Replacements in an antibody Fv directed at a bacterial YlxR domain-containing protein

Target, the YlxR domain-containing protein: MTSQTPVRTCVGCREKADQTELVRVALDRSTDPPSVQWDEARRRPGRGAWVHRDPECAARALARGGFARSFRTRVDTAALEEARRLKRQENEGGSEI

Starting Fv: VH: QVQLVQSGAEVKKPGSSVKVSCKASGGTSTDFSISWVRQAPGQGLEYLGYIPLDIGTTNYNEKFKGRVTITADKSTSTAYMELSSLRSEDTAVYYCARKDPNLPYGYNYLAVWGQGTMVTVSS VL: DVVMTQSPLSLPVTLGQPASISCRSSQSLLDSGGNTYLNWFQQRPGQSPRRLIYKASNRDSGVPDRFSGSGSGTDFTLKISRVEAEDVGVYYCMQNLDYPLTFGQGTKLEIK

The two are predicted to dock like this:
């Protein structure tokens, strides 16, 4: 085990946190503009951005253009937003059963 | 020193609506959210939802879907919770709560509470 | 919804003696990063709730060190090493892993 986890800045709240507190986000450059994707498993190549698991941080990043700023390019956040919505639906307690 | 001050007690008839206010002072309005929690007499705490004052994107407890509306006025640092189609079961103290800005994000949840607003629903 | 179950619901304690409150969640509160999303609140008679413990074991600022939290996964405990008169009230666990946030039923601590 390494002696210390890397520290990253959350794109949403702009606070520093240990990497274990954050979820990685990466670009899929197969589209134009590049698509912002969740990368929970940390398998996607290239530069990553980091955001707290608290949905407020993702919401702030989306509302404030934080992903475009962090990646220094135009981005498409639709896939990231859709994946977040689908995860919420899976977590709803019993309402659609 | 962040403070949350809520509007006064209300008595309502079944079928009507109530709107409770929560004014934040002593902090910045750009980086915090207001959560709403209620407590029926002699009962536990129940979460209603939240609104980040800086971006206004709400999140609701699905149990109250279609009956609760949470809004904010950033210029006055005030959040509002409106509950419609009131029933006797909605009689409760309604609290607003927020994050403590002196704590790291993710760990500051529900650290500061308003004084509560009693809402009584009776025919 | 994640269900939070507390025991006991009523806890009479002699001044100066220890107290222990259990909380169980219907699913693990541990995320993939190893963080635990469990909080403890105290509500004194006639007052708003006050957070005591976050992240299962971390005391909030100004909370006396006689309060401690422990546990992981689905089973959690709040301990008061020596109960004082000011500790009278209702104690709630709450999870913030998943929305909606959910609370336990509460444990009423009384001095006997």
């Amino acid at each position: 085990m390494t002696s210390q986890t890397p520290v990253r800045t959350c794109v949403g709240c702009r606070e520093k946190a240990d990497q274990t507190e954050l979820v990685r986000v990466a670009l899929d450059r197969s589209t134009d503009p590049p698509s912002v994707q969740w990368d929970e498993a940390r398998r996607r190549p290239g530069r990553g951005a980091w955001v707290h698991r608290d949905p407020e941080c993702a919401a702030r990043a989306l509302a404030r253009g934080g992903f475009a700023r962090s990646f220094r390019t135009r981005v498409d956040t639709a896939a990231l937003e859709e994946a977040r919505r689908l995860k919420r639906q899976e977590n709803e307690g019993g309402s659609e059963i | 020193q962040v403070q949350l001050v809520q509007s006064g007690a209300e008595v309502k008839k079944p079928g009507s609506s109530v709107k409770v206010s929560c004014k934040a002072s002593g902090g910045t309005s750009t980086d915090f959210s207001i959560s709403w929690v209620r407590q029926a007499p002699g009962q536990g705490l129940e979460y209603l939802g939240y609104i980040p004052l800086d971006i206004g994107t709400t999140n609701y407890n699905e149990k109250f879907k279609g009956r609760v509306t949470i809004t904010a006025d950033k210029s006055t640092s005030t959040a509002y919770m409106e509950l419609s189609s009131l029933r006797s079961e909605d009689t409760a103290v309604y609290y607003c709560a927020r994050k403590d800005p002196n704590l790291p994000y993710g760990y500051n949840y529900l650290a500061v509470w308003g004084q509560g607003t009693m809402v009584t629903v009776s025919s | 919804d994640v269900v939070m179950t507390q025991s006991p619901l009523s806890l009479p304690v002699t001044l100066g003696q220890p107290a222990s409150i259990s909380c169980r969640s219907s699913q693990s509160l541990l995320d993939s990063g190893g963080n635990t999303y469990l909080n403890w609140f105290q509500q004194r008679p006639g007052q708003s709730p006050r957070r005591l413990i976050y992240k299962a074991s971390n005391r909030d600022s100004g909370v006396p060190d006689r309060f401690s939290g422990s546990g992981s996964g689905t089973d959690f405990t709040l301990k008061i090493s020596r109960v004082e008169a000011e500790d009278v009230g209702v104690y709630y666990c709450m999870q913030n892993l998943d929305y909606p946030l959910t609370f336990g039923q509460g444990t009423k601590l009384e001095i006997k």

The site centred on target Asp54 and Glu56, flanked by Arg53 and the helical Arg60 and Arg64. Binder residues are marked HC (heavy chain) or LC (light chain), unmarked residues are the target's, and numbering is sequential along each chain. No binder was made or assayed; all structures and binding effects were computed.

The first mutant carried tyrosine, leucine, lysine and glycine in place of HC Phe32, HC Pro52, HC Thr57 and LC Ser32, respectively, and was predicted to be tolerated, with binding about unchanged. The leucine rested against Glu56 and Arg60, which proline had only grazed, but the set brought no net gain and was not kept.

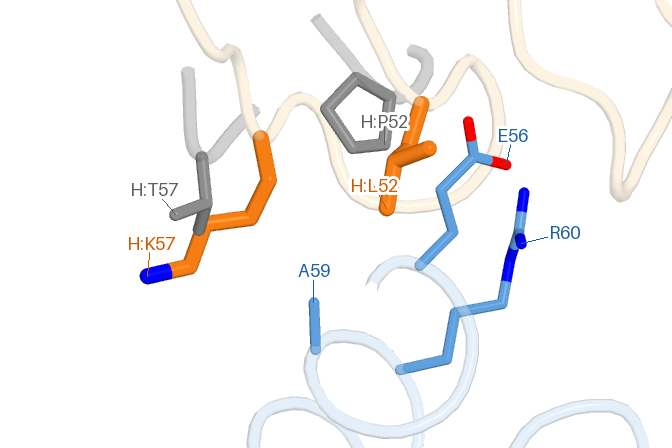
Leucine and lysine in place of HC Pro52 and HC Thr57, with Glu56 and Arg60 (old side chains gray, new orange, target blue). The close-ups each come from a single predicted structure, whose polar contacts are dashed; a bond that most other predictions lack is treated as absent in the text.

Aspartate, glutamine, glutamine and threonine in place of HC Tyr105, LC Tyr37, LC Asp98 and LC Tyr99 were predicted to weaken binding greatly. No reliable complex emerged. HC Tyr105 had covered Cys13, His52, Asp54 and Cys57 and hydrogen-bonded to Glu56, an acidic setting probably hostile to aspartate.

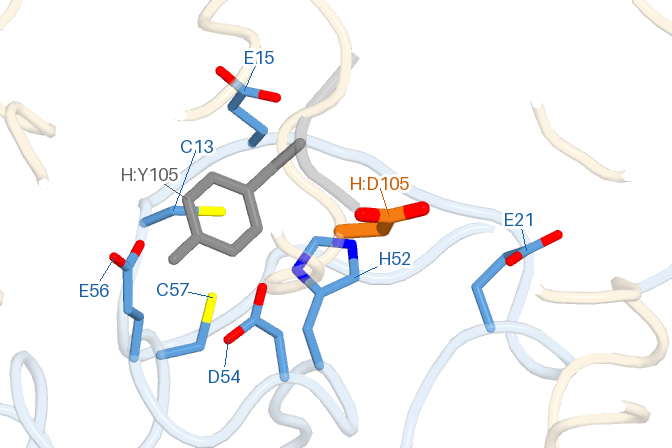
Aspartate in place of HC Tyr105, overlaid on the earlier pose with Asp54 and Glu56.

With tyrosine, asparagine, tyrosine and tyrosine in place of HC Ile55, HC Tyr109, LC Ser32 and LC Asp98, predicted affinity decreased sharply. Placement became uncertain. The isoleucine had fitted against Ala59, Arg60 and Ala63, where a ring may be too bulky, and HC Tyr109 had covered Asp54.

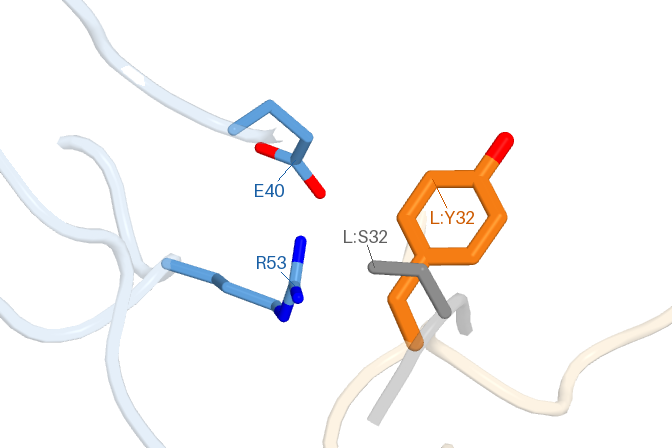
Tyrosine in place of LC Ser32, overlaid on the earlier pose with Glu40 and Arg53.

Asparagine, aspartate, threonine and histidine in place of HC Tyr50, HC Lys99, HC Tyr105 and LC Lys55 were predicted to be severely damaging. HC Lys99 had formed salt bridges with Asp54 and Glu56, and LC Lys55 with Glu21. Charge reversal plausibly introduced repulsion, although the new geometry was unresolved.

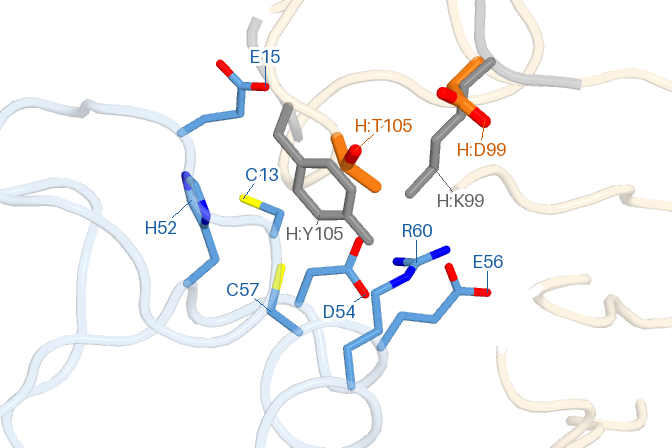
Threonine and aspartate in place of HC Tyr105 and HC Lys99, with Asp54 and Glu56.

A mutant with phenylalanine, valine, threonine and lysine in place of HC Tyr50, HC Tyr105, LC Asp98 and LC Tyr99 came out far behind in the prediction. It could not be positioned reliably, perhaps because the rings lying against Cys13, His52 and Pro55 were gone.

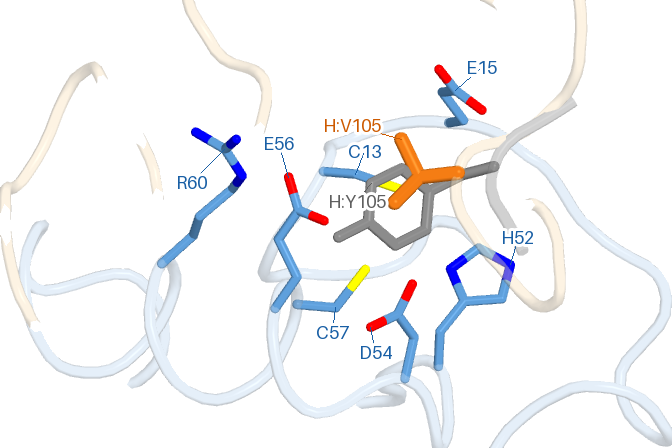
Valine in place of HC Tyr105, with Cys13, His52 and Glu56.

Glycine in place of HC Asp54, HC Asn59 and LC Asp98, with histidine in place of HC Tyr109, greatly decreased predicted affinity. The binding mode was unclear. Glycine could not reproduce the salt bridges from HC Asp54 to Arg60 and Arg64, and may also have loosened the loops.

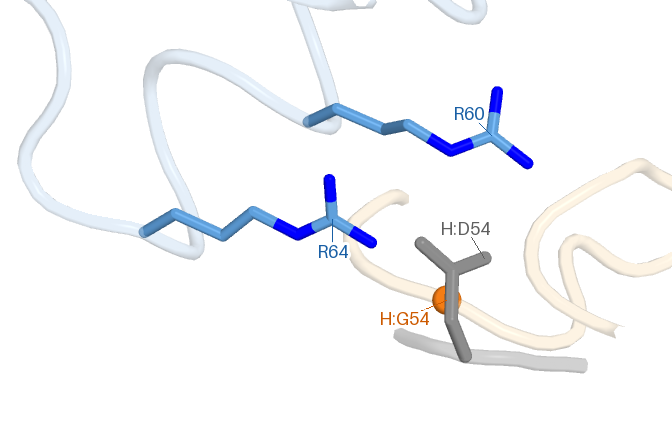
Glycine in place of HC Asp54, overlaid on the earlier pose with Arg60 and Arg64.

Glutamate, isoleucine, phenylalanine and lysine in place of HC Ile55, HC Lys99, HC Tyr105 and LC Asn35 were predicted to be very damaging. No dependable arrangement resulted. The acidic pair lost its lysine partner, and the asparagine that had hydrogen-bonded to the Thr20 backbone was removed.

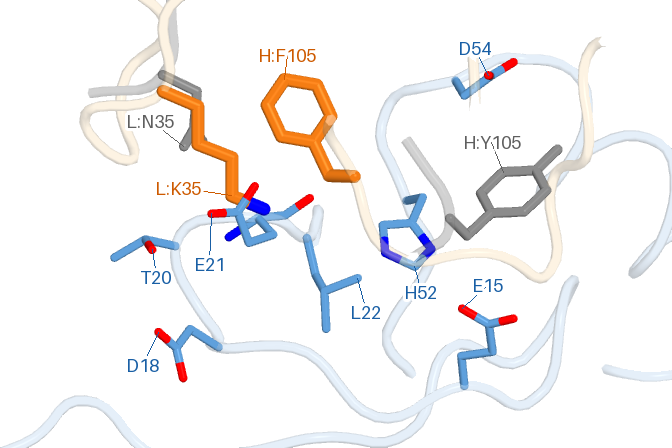
Phenylalanine and lysine in place of HC Tyr105 and LC Asn35, overlaid on the earlier pose with Thr20 and His52.

With aspartate, histidine, serine and valine in place of HC Tyr50, HC Asn59, LC Gly33 and LC Lys55, the modelled interface deteriorated severely. New contacts could not be assigned, but an acid replaced the ring beside Glu56, and valine offered Glu21 no countercharge. The starting Fv remained the best design so far.

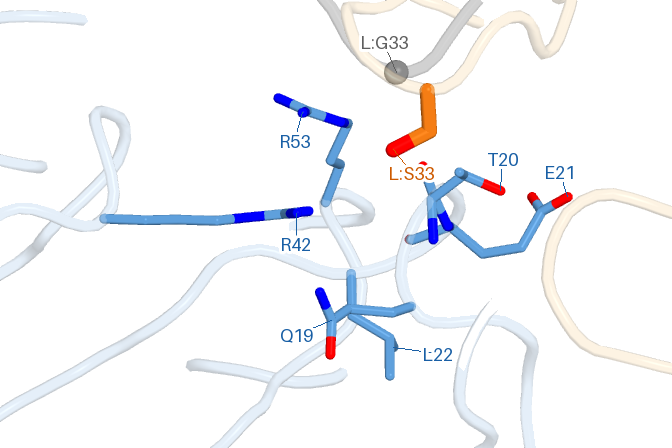
Serine in place of LC Gly33, overlaid on the earlier pose with Thr20 and Glu21.

Leucine, asparagine, glycine and alanine in place of HC Pro52, HC Gly56, LC Ser32 and LC Asp98 were predicted to strengthen binding greatly. As the Fv shifted, HC Leu52 settled against Glu56 and Arg60, the LC Gly32 backbone hydrogen-bonded to Glu40, and HC Tyr105 traded packing against His52 for Glu56. The leucine and glycine had appeared in the first mutant without net benefit, and the other replacements made no lasting contact, so contacts alone did not explain the gain. All four were carried forward.

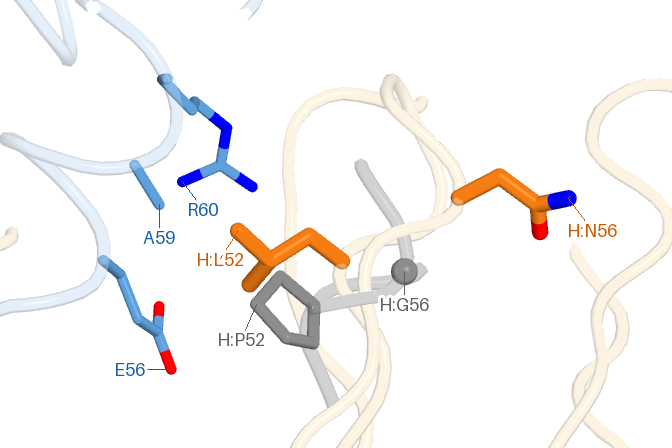
Leucine and asparagine in place of HC Pro52 and HC Gly56, with Glu56, Ala59 and Arg60.

Against this new best design so far, aspartate, lysine, glutamine and threonine in place of HC Leu52, HC Gly106, LC Asp31 and LC Leu97 came out far behind in the prediction. The Fv sat differently, with the aspartate bridging to Arg60 and the lysine to Asp54. These pairs apparently could not offset losing the leucine's packing and the salt bridge from LC Asp31 to Arg53.

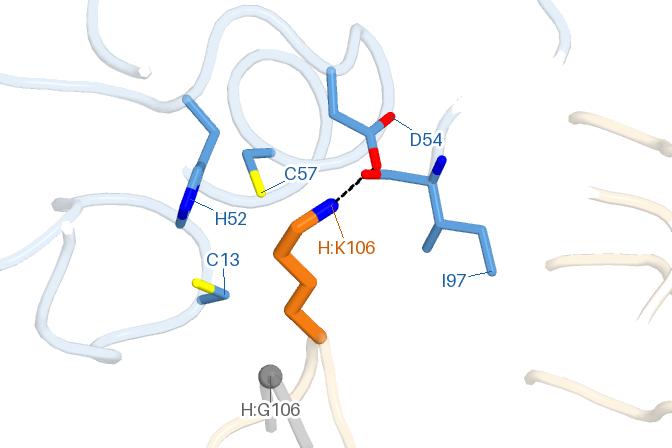
Lysine in place of HC Gly106, with His52 and Asp54, the old binder overlaid on the new pose.

Glycine, serine, valine and serine in place of HC Asn56, HC Asn102, LC Leu30 and LC Gly32 decreased predicted affinity. The restored LC Ser32 hydrogen-bonded to Glu40 and Arg53, while the others made no stable contact. HC Tyr105 lost its hold on Glu56 and HC Asp54 its packing against Arg60, suggesting an indirect effect on positioning.

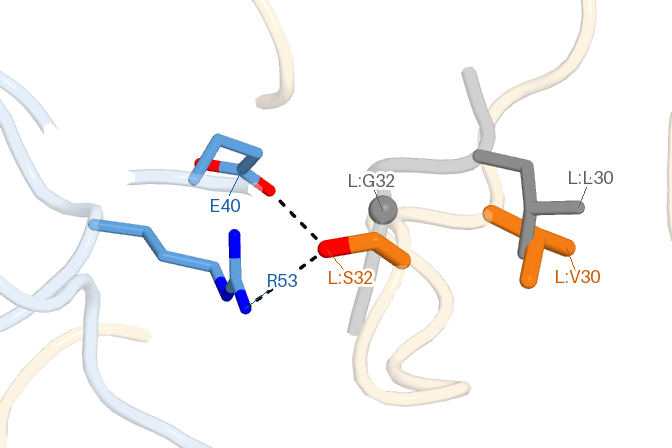
Serine and valine in place of LC Gly32 and LC Leu30, with Glu40 and Arg53.

Aspartate, asparagine, glutamine and histidine in place of HC Phe32, HC Tyr50, HC Asp54 and HC Lys99 were predicted to weaken binding. The asparagine hydrogen-bonded to Glu56, but neither glutamine nor histidine steadily engaged the target. Losing their predecessors' salt bridges to the arginines and the acidic pair probably outweighed the new contacts.

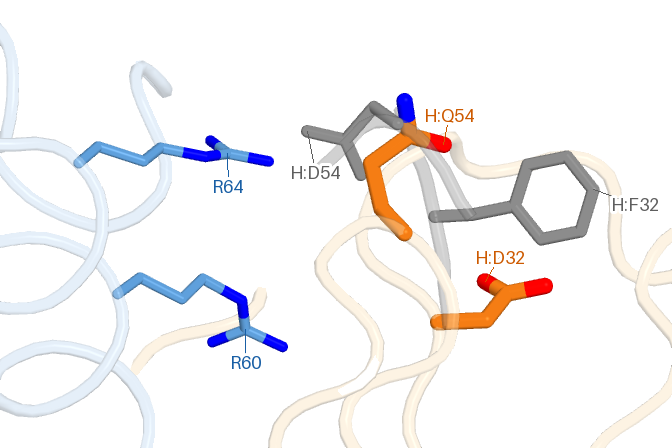
Glutamine and aspartate in place of HC Asp54 and HC Phe32, with Arg60 and Arg64.

Tryptophan, histidine, serine and glutamine in place of HC Asp31, HC Ser33, HC Ile55 and LC Leu97 were predicted to be highly damaging. The complex was poorly defined. The outgoing HC residues had supplied a salt bridge to Arg64, a hydrogen bond to Glu56 and nonpolar contact along the helix.

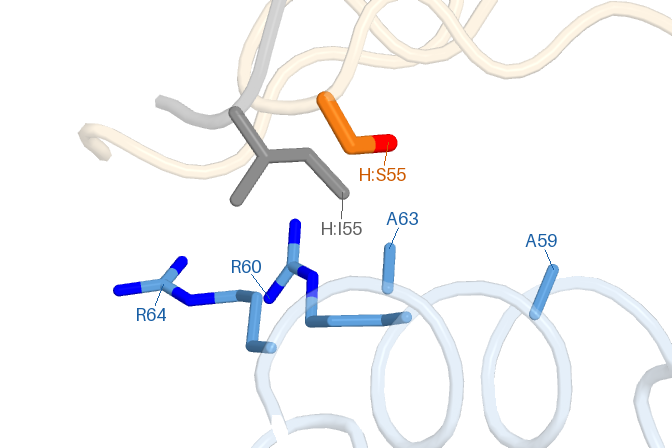
Serine in place of HC Ile55, with Ala59, Arg60, Ala63 and Arg64.

A mutant with glycine, phenylalanine, tryptophan and glutamate in place of HC Phe32, HC Tyr50, HC Tyr107 and LC Asp31 came out behind in the prediction. The contacts did not explain this: phenylalanine still met Glu56, glutamate still paired with Arg53, and tryptophan and the glycine backbone added hydrogen bonds to Glu21 and Arg60, respectively.

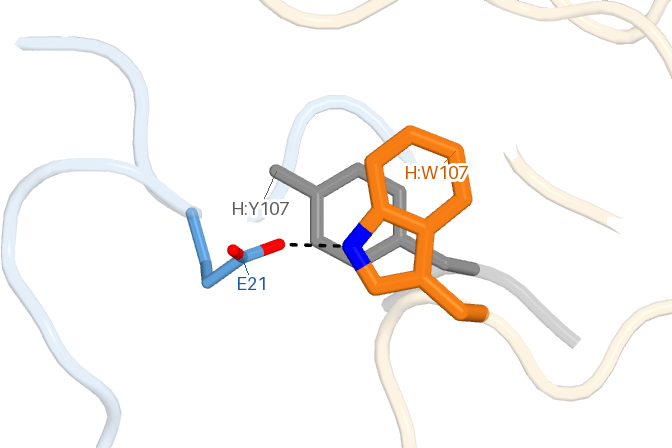
Tryptophan in place of HC Tyr107, with Glu21, the old binder overlaid on the new pose.

Valine, serine, glutamate and glutamate in place of HC Ile55, HC Gly106, HC Tyr107 and LC Tyr99 were predicted to be advantageous. The smaller valine retained contact with Ala63 and Arg64, while HC Leu52 took over Ala59. HC Ser106 lay against His52, and LC Glu99 reached Arg88 as well as Pro55. HC Glu107 gave up the tyrosine's Glu21 contact for packing and backbone-mediated hydrogen bonds with Asp54, which may have offset their like charges. LC Asn35 lost its bond to Thr20. No replacement could be credited alone, and all were carried forward.

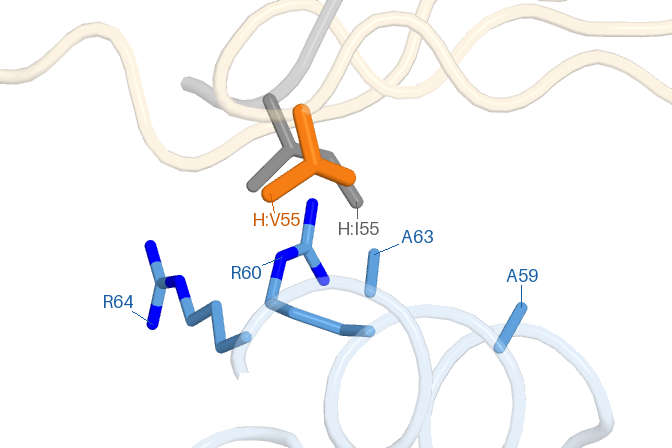
Valine in place of HC Ile55, with Ala59, Arg60, Ala63 and Arg64.

On that background, arginine, proline, aspartate and tyrosine in place of HC Ser33, HC Lys99, HC Ser106 and LC Leu97 steeply decreased predicted affinity. No trustworthy orientation was found. Proline removed the lysine serving Asp54 and Glu56 while aspartate added negative charge nearby, probably a repulsive combination.

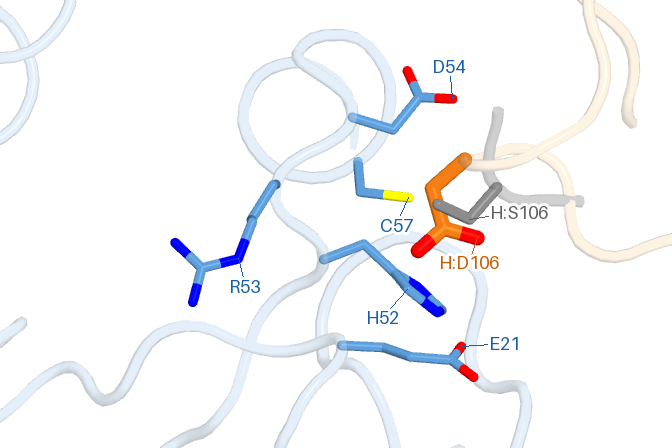
Aspartate in place of HC Ser106, overlaid on the earlier pose with His52 and Asp54.

With tyrosine, threonine, tyrosine and glutamine in place of HC Pro104, LC Ser28, LC Asn35 and LC Glu99, the modelled interface deteriorated. LC Tyr35 leaned on Arg53, but LC Gln99 exchanged Pro55 and Arg88 for a backbone hydrogen bond with Arg84. HC Asp31 also lost its bridge to Arg64, and HC Tyr105 its bonds to Glu15 and Glu56.

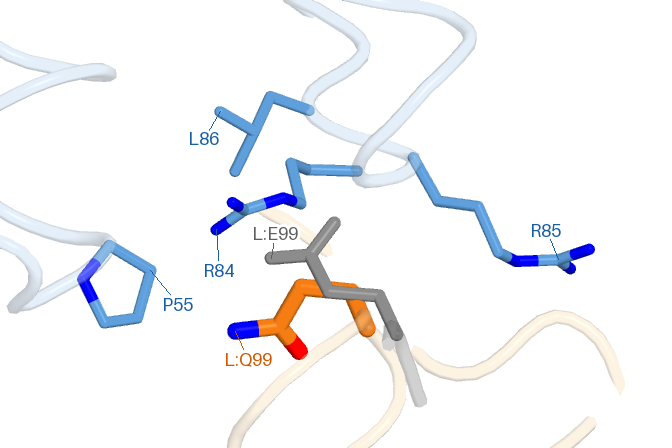
Glutamine in place of LC Glu99, with Pro55 and Arg84, the old binder overlaid on the new pose.

Tryptophan, isoleucine, asparagine and valine in place of HC Phe32, HC Ser106, HC Tyr109 and LC Glu99 were predicted to weaken binding greatly. Isoleucine contacted His52 and Asp54, but asparagine, probably too short, lost the tyrosine's hold on Asp54 and Glu56. Valine scarcely reached Pro55, and the salt bridge from LC Asp31 to Arg53 broke.

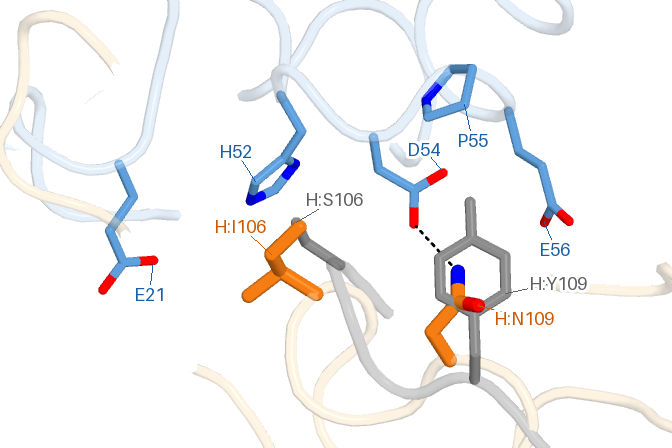
Asparagine and isoleucine in place of HC Tyr109 and HC Ser106, with His52, Asp54 and Glu56.

The best design overall combined HC Leu52, HC Val55, HC Asn56, HC Ser106, HC Glu107, LC Gly32, LC Ala98 and LC Glu99, and came out far ahead of the start in the prediction.

Final Fv: VH: QVQLVQSGAEVKKPGSSVKVSCKASGGTSTDFSISWVRQAPGQGLEYLGYILLDVNTTNYNEKFKGRVTITADKSTSTAYMELSSLRSEDTAVYYCARKDPNLPYSENYLAVWGQGTMVTVSS VL: DVVMTQSPLSLPVTLGQPASISCRSSQSLLDGGGNTYLNWFQQRPGQSPRRLIYKASNRDSGVPDRFSGSGSGTDFTLKISRVEAEDVGVYYCMQNLAEPLTFGQGTKLEIK

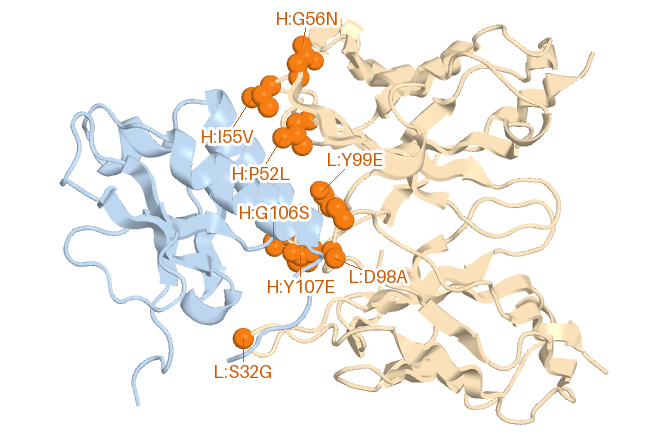
The final complex, with the target pale blue, the binder pale orange and replaced side chains as orange spheres.

Since replacements came in groups, individual preferences remain inferences. The predictions favored matched charges: HC Lys99 against Asp54 and Glu56, HC Asp31 and HC Asp54 against the helical arginines, and LC Asp31 against Arg53. Around the acidic pair they favored the rings of HC Tyr50, HC Tyr105 and HC Tyr109 and the small hydroxyl of HC Ser33. Aliphatic HC Leu52 and HC Val55 suited the helix, small HC Ser106 suited His52, and LC Glu99 spanned Pro55 and Arg88. The predictions disfavored sets that removed the central salt bridges, shrank those tyrosines or put polar or aromatic residues at HC position 55, and added hydrogen bonds alone did not ensure a gain.